The site on this target, a DUF5343 domain-containing protein from Candidatus Faecousia sp., mixes aromatic and aliphatic side chains with acidic ones, spread over helices and loops. A binder has to cover the greasy surface without burying unpaired charges. Here the binder is an 80-residue helical miniprotein.

Target sequence: MAEDKNKASYPMIPESNWWSMRNQFSKTLPSTVSVNYLKTLLALATDQAARNILSPLKSLGILDDDGHPTDLANLWRTDSTYGKACETMLNAIYPPELLGNL

Starting binder: MSKEARKLRRFLRFLGILLEPFLEREAAEEGSSDVAKAVKAWEEALEELGSSSSTSTEELAKKIRKVIRYLRAVMRRYSR

Here is the predicted structure of the unmutated complex.
Amino acid sequence: MAEDKNKASYPMIPESNWWSMRNQFSKTLPSTVSVNYLKTLLALATDQAARNILSPLKSLGILDDDGHPTDLANLWRTDSTYGKACETMLNAIYPPELLGNL
Amino acid sequence: MSKEARKLRRFLRFLGILLEPFLEREAAEEGSSDVAKAVKAWEEALEELGSSSSTSTEELAKKIRKVIRYLRAVMRRYSR
């Protein structure tokens, strides 16, 4: 069964997990963000809890489909380019419900 | 609350997360009003969402588009 190929989905990442991820990325960018990586970093009890974090990171474009950090991850983890990363993420997940009168 | 309104609420919470570091920067630097405008627009969108009896998705969407407009201005200002 296909998982998480959904169109733009809005992140359901707890704020503390978001900042823990970014803080760790600013120190060391992993080659792969796996379920085990997330469980260890964020002290998550289950594989499903880690998958629930992994999915929005992919849909935002921070990770590719294989869980590898992208160029966007480099912008996101860097204070001077955080705003540029945020703009890129907004463009990637702009809700169709907001496409009324431009 | 409708499905569309729930989706927009989640998006609005995400916008609040994105905005947070810019609040810290403005507090440290004597500032631009762009962050204050973004915060005010965000609070107005939350108030619209909480006013459940006659909240239309279109009115909520208009307020969220205003938040995005000011947030982009903030991002350009503090993106370096």

Nothing here is measured in a lab: the structures are predictions, and each effect is judged from how a model rates the interface. At the start, binder helix 1 runs from target L98 past Y10 and W18 to Y82, while helix 3 lies along the target's G83 to L98 stretch. Substitutions are always in the binder, and each mutant is built on and compared with the baseline, the best design so far.

## Mutant 1: F22→L/R72→K

Binder F22, in helix 1, rests on target Y82, and R72, in helix 3, hydrogen-bonds to target N91. The F22→L/R72→K variant is predicted to bind less strongly. The model cannot place it reliably. Losing the aromatic ring or arginine's reach could be responsible.

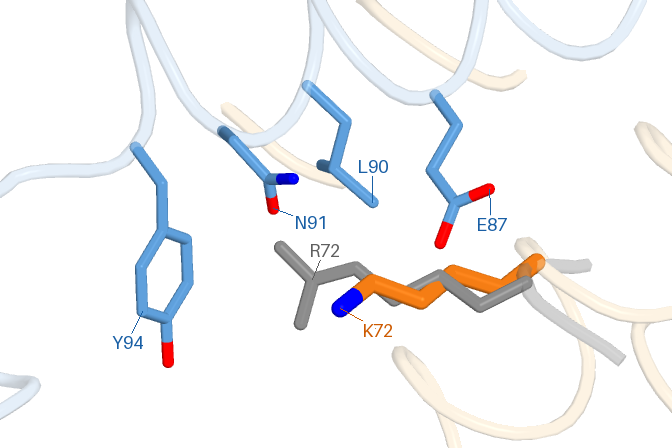
R72→K near target E87, L90, N91 and Y94, with the old side chain gray, the new one orange and target residues blue. The close-ups each come from a single predicted structure, whose polar contacts are dashed; a bond that most other predictions lack is treated as absent in the text.

## Mutant 2: I64→T

Binder I64, in helix 3, touches target L98. Once I64→T is made, the predicted interaction is about the same, and the baseline stays. T64 meets target L99 instead. Threonine keeps isoleucine's β-branched shape, which may be enough here.

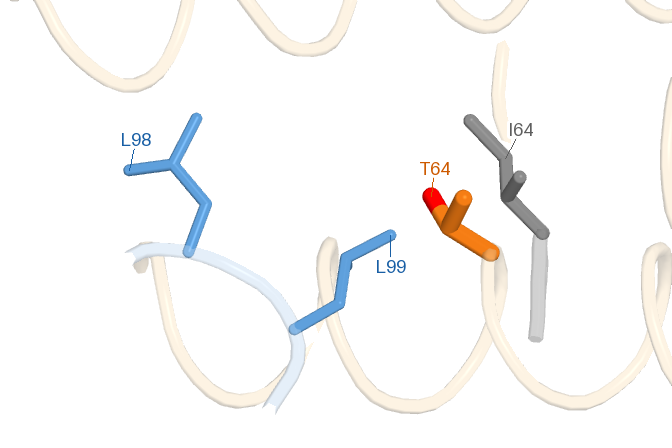
I64→T beside target L98 and L99.

## Mutant 3: R13→Y/R25→L

In helix 1, R13 has no steady partner, and R25 hydrogen-bonds to the backbone of target D79. The model says R13→Y/R25→L greatly strengthens the interface, and this becomes the baseline.

L25 lies against target D79 and Y82, while Y13 makes no lasting contact. Binder E4 and K7 now reach target L98, and L8 reaches L99. Leucine may suit the target's tyrosine ring better than a flexible, charged chain does, but neither substitution is tested alone.

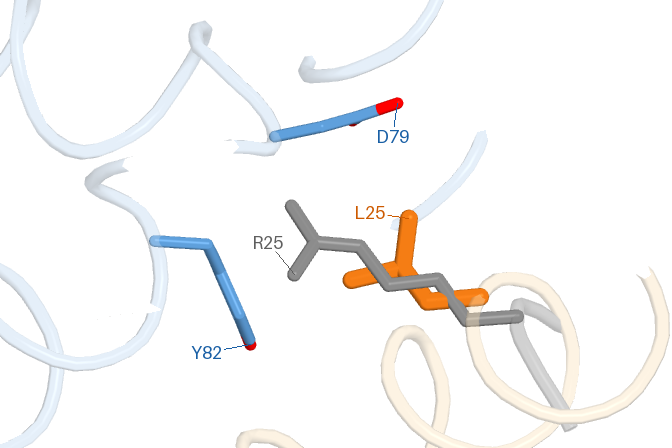
R25→L near target D79 and Y82, with the old binder laid onto the new pose.

## Mutant 4: E4→L/I64→F

Binder E4, early in helix 1, touches target L98, and I64 now touches target L99. Predicted binding under E4→L/I64→F is severely impaired. The binder shifts: L4 meets target E97, F64 meets L98, and binder L8 and F11 lose target L99. The bulky ring may crowd this corner, though L4 could also contribute.

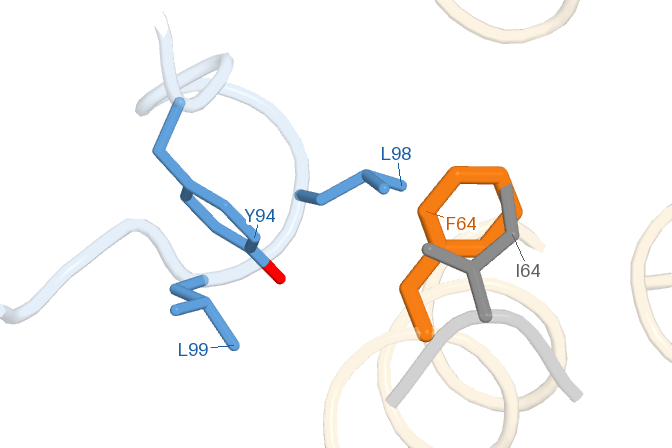
I64→F among target Y94, L98 and L99.

## Mutant 5: L8→V/E24→M

In helix 1, L8 contacts target L98 and L99, and E24 grazes target W19. The L8→V/E24→M variant is expected to bind much less strongly. Both new residues keep the same partners, but binder L18 loses its backbone hydrogen bond to target Y82, and F22 leaves target G83 and C86. These contacts do not reveal which substitution is responsible.

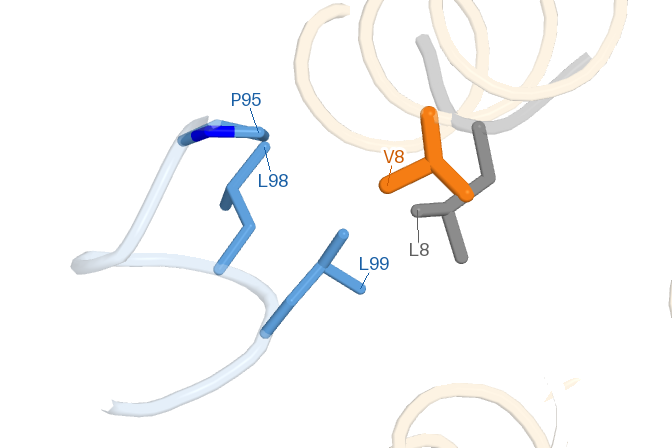
L8→V beside target P95, L98 and L99.

## Mutant 6: R6→N/I64→G

Binder R6, in helix 1, has no regular target contact, while I64 sits against target L99. Once R6→N/I64→G is made, the predicted interaction is badly undermined. No dependable binding mode emerges. Glycine removes the side chain that threonine could mimic, and both new residues form helices poorly, so the fold may suffer too.

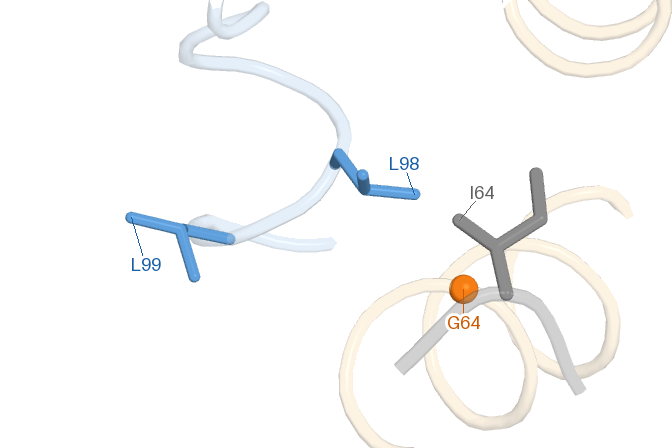
I64→G near target L98 and L99.

## Mutant 7: R9→W/R10→K

In helix 1, R9 holds no target residue, and R10 brushes target A8 and Y10. The model says R9→W/R10→K leaves the interface about as strong, so neither is kept. W9 reaches target M12, K10 lies on target Y10 and M12, and binder Y13 engages target M12 and the I13 backbone. Extra contact along this loop apparently adds little.

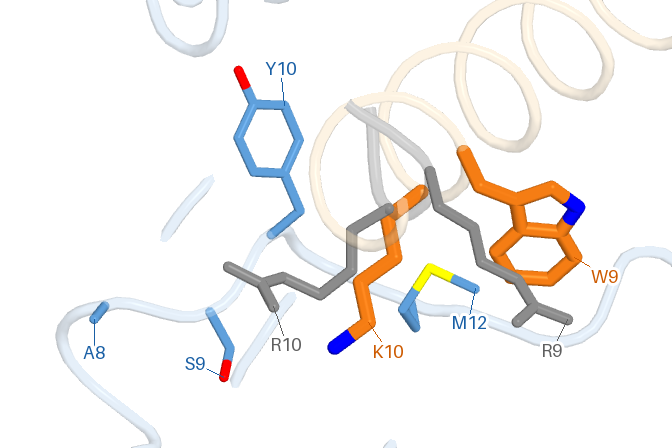
R9→W and R10→K near target A8, S9, Y10 and M12.

## Mutant 8: R9→Y

This time binder R9, which lacks a steady partner, changes alone. Predicted binding under R9→Y is preserved, and the baseline stands. Y9 finds no partner either, although Y13 again engages target M12 and I13. Position 9 seems peripheral enough to accept a large ring.

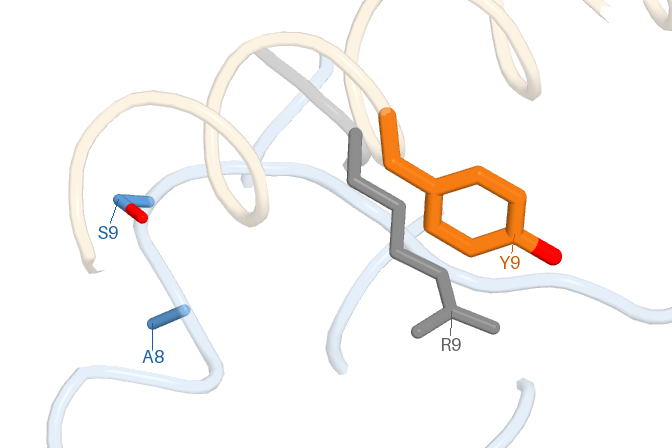
R9→Y near target A8 and S9.

## Mutant 9: I17→M/M75→P

Binder I17, in helix 1, contacts target I13 and W18, and M75, in helix 3, covers target G83, C86 and E87. The I17→M/M75→P variant is predicted to bind far less strongly. Its placement is too uncertain to give contacts. Proline lacks the backbone NH that a helix needs, making it the likelier cause, but M17 is not tested separately.

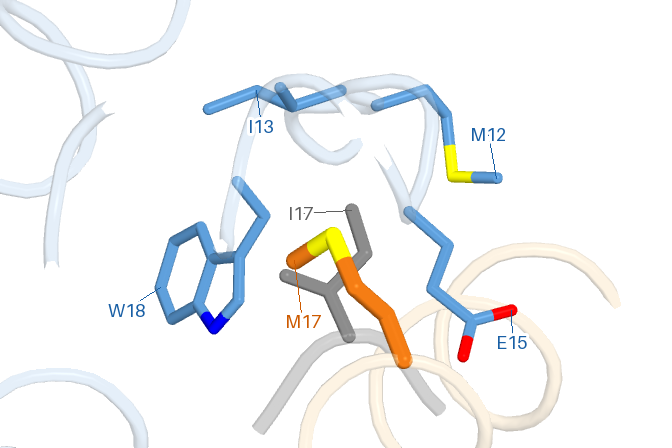
I17→M beside target M12, I13, E15 and W18.

## Mutant 10: E20→K

Binder E20, in helix 1, sits close to target E15, a pairing of like charges. Once E20→K is made, the predicted interaction is sharply undermined.

K20 does form a salt bridge with target E15, but binder E4 and K7 lose target L98, and L8 loses L99. The local chemistry does not explain the result. One possibility is that the new pairing tilts the helix at the expense of its other end.

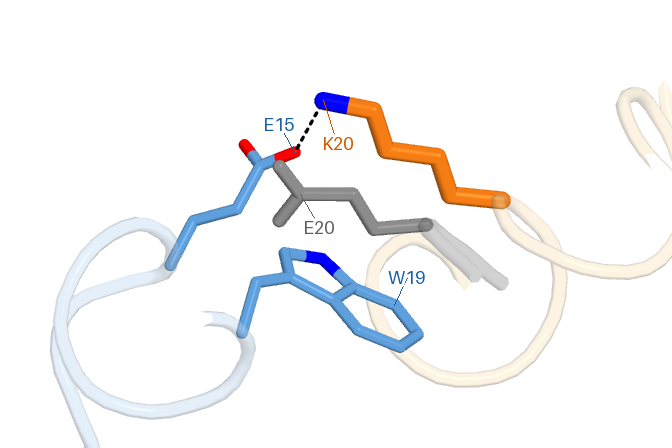
E20→K near target E15 and W19.

## Mutant 11: L18→Y/L25→A

In helix 1, L18 touches target C86 and makes a backbone hydrogen bond to target Y82, while L25 covers target D79 and Y82. The model says L18→Y/L25→A greatly weakens the interface. It settles on no trustworthy arrangement. Tyrosine may be too large at 18, alanine too small at 25, or both.

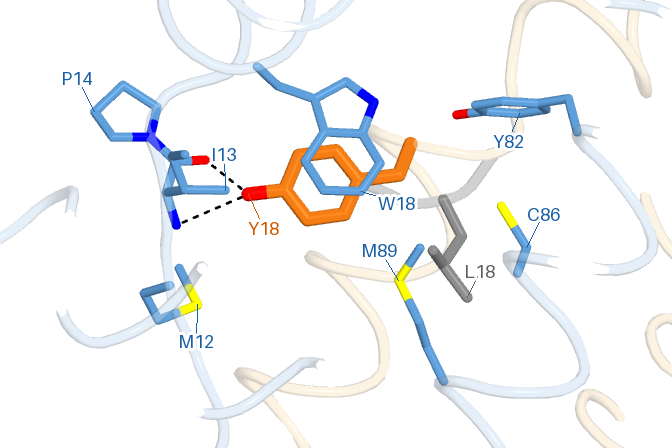
L18→Y among target M12, I13, P14, W18, Y82, C86 and M89.

## Mutant 12: K7→A/R9→A

Binder K7, in helix 1, forms a salt bridge with target E97 and leans on L98, whereas R9 has no fixed partner. Predicted binding under K7→A/R9→A is heavily impaired. The complex cannot be modelled with confidence. Since position 9 tolerates other replacements, suspicion falls on the loss of K7's charge and long aliphatic stem.

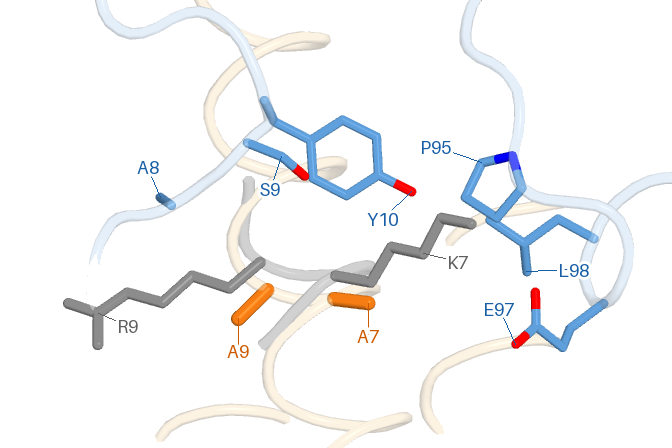
K7→A and R9→A near target A8, S9, Y10, P95, E97 and L98.

## Mutant 13: F11→M/I64→L

Binder F11, in helix 1, nestles among target L90, I93, Y94, P95 and L99, and I64 also touches L99. The F11→M/I64→L variant is expected to bind much less strongly. No clear docking is found. Flexible methionine may fill this hydrophobic hollow less well than a ring, and leucine gives up the β-branch at 64.

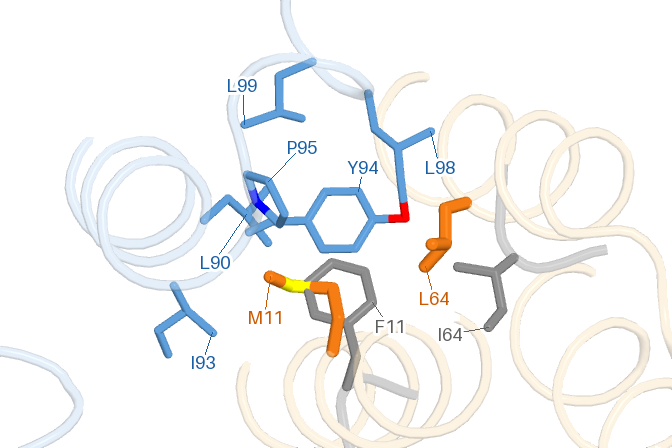
F11→M and I64→L among target L90, I93, Y94, P95, L98 and L99.

## Mutant 14: K7→A/Y78→I

Binder K7 pairs with target E97 and touches L98. Y78, in the binder's tail, makes backbone-to-backbone hydrogen bonds with target Y82, G83 and K84. Once K7→A/Y78→I is made, the predicted interaction is severely undermined. The binder's position is unresolved. This repeat strengthens the case for K7, although isoleucine could also distort the tail.

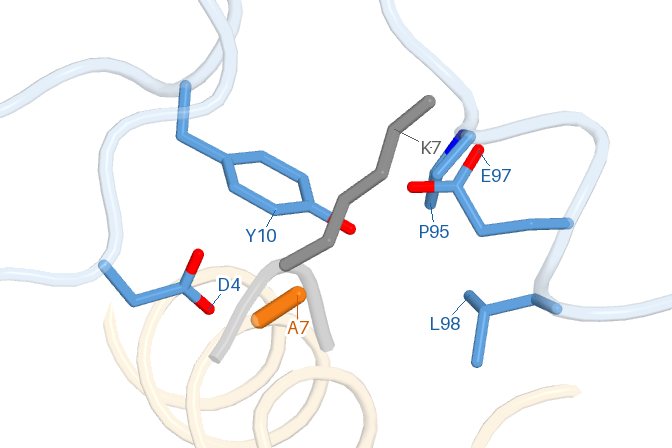
K7→A near target D4, Y10, P95, E97 and L98.

## Mutant 15: I17→V/Y78→N

Binder I17 sits on target I13 and W18, and Y78 bonds to the target backbone from Y82 to K84. The model says I17→V/Y78→N weakens the interface by a wide margin. It offers no credible complex. Valine may fall short of the target's tryptophan, or asparagine may change the tail's conformation.

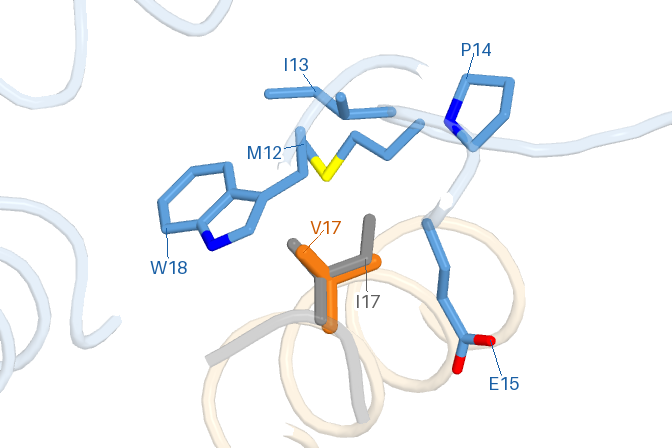
I17→V beside target M12, I13, P14, E15 and W18.

## Mutant 16: R10→N/R72→F

Binder R10 skims target A8 and Y10, while R72 now forms a salt bridge with target E87 and lies on L90. Predicted binding under R10→N/R72→F is greatly impaired.

N10 only grazes the target loop, and F72 touches target E87 and L90 without a charge to offer. The binder shifts, and its hold on target L98 and L99 is rearranged. The lost salt bridge is a plausible cause, though N10 may share the blame.

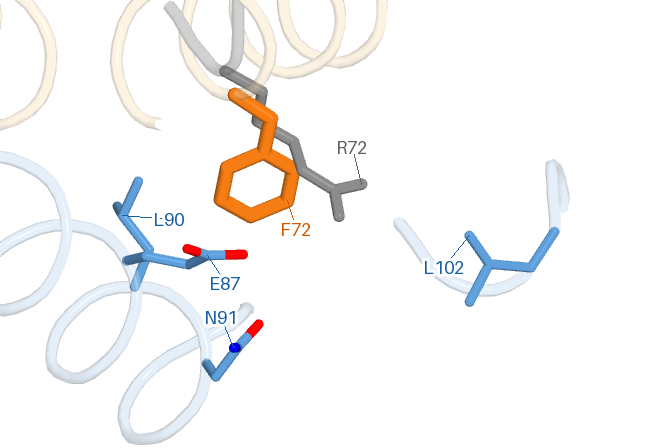
R72→F near target E87, L90, N91 and L102.

## Mutant 17: I17→L

Binder I17, against target I13 and W18, now changes alone. The I17→L variant is predicted to bind more strongly, and it becomes the baseline.

L17 lies on target E15 and W18 and gains a backbone hydrogen bond to W18. Leucine branches farther from the backbone and favors a helix, which may seat it better against the indole ring. Binder Y13 also engages target M12 and I13, but it does so without benefit in mutants 7 and 8.

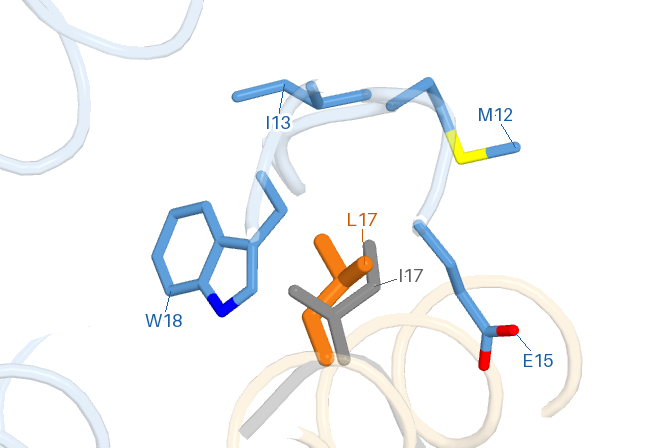
I17→L beside target M12, I13, E15 and W18.

## What the target wants

The best design carries R13→Y/I17→L/R25→L. It is predicted to bind far better than the start, with a confidently modelled interface.

Final binder: MSKEARKLRRFLYFLGLLLEPFLELEAAEEGSSDVAKAVKAWEEALEELGSSSSTSTEELAKKIRKVIRYLRAVMRRYSR

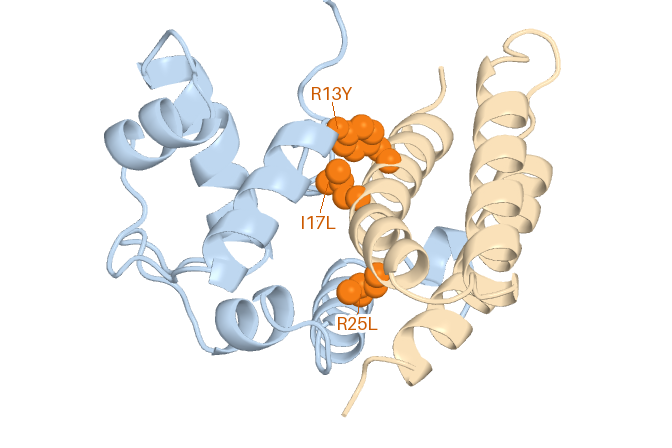
The whole final complex, with the target pale blue, the binder pale orange and side chains that differ from the start as orange spheres.

The predictions favor a hydrophobic stripe along binder helix 1. L8 and F11 cover the target's L90 to L99 patch, F14 meets target P11, L60, M89 and I93, and L18, P21 and F22 gather around target Y82 and C86. Leucine at 17, against target W18, is the only gain traced to a single substitution. Y13 and L25 are favored as a pair. Helix 3 supports the stripe with I64, I68 and M75, and a compact β-branched residue appears to suit 64.

At the rim, the predictions favor keeping binder K7 for target E97, R72 for target E87, and Y78 in the tail, though this evidence comes from double mutants. Position 9 accepts aromatic residues without gain. The modelled results argue against proline or glycine in helix 3, against resizing the hydrophobic anchors, and against lysine at binder position 20, even though it pairs with target E15.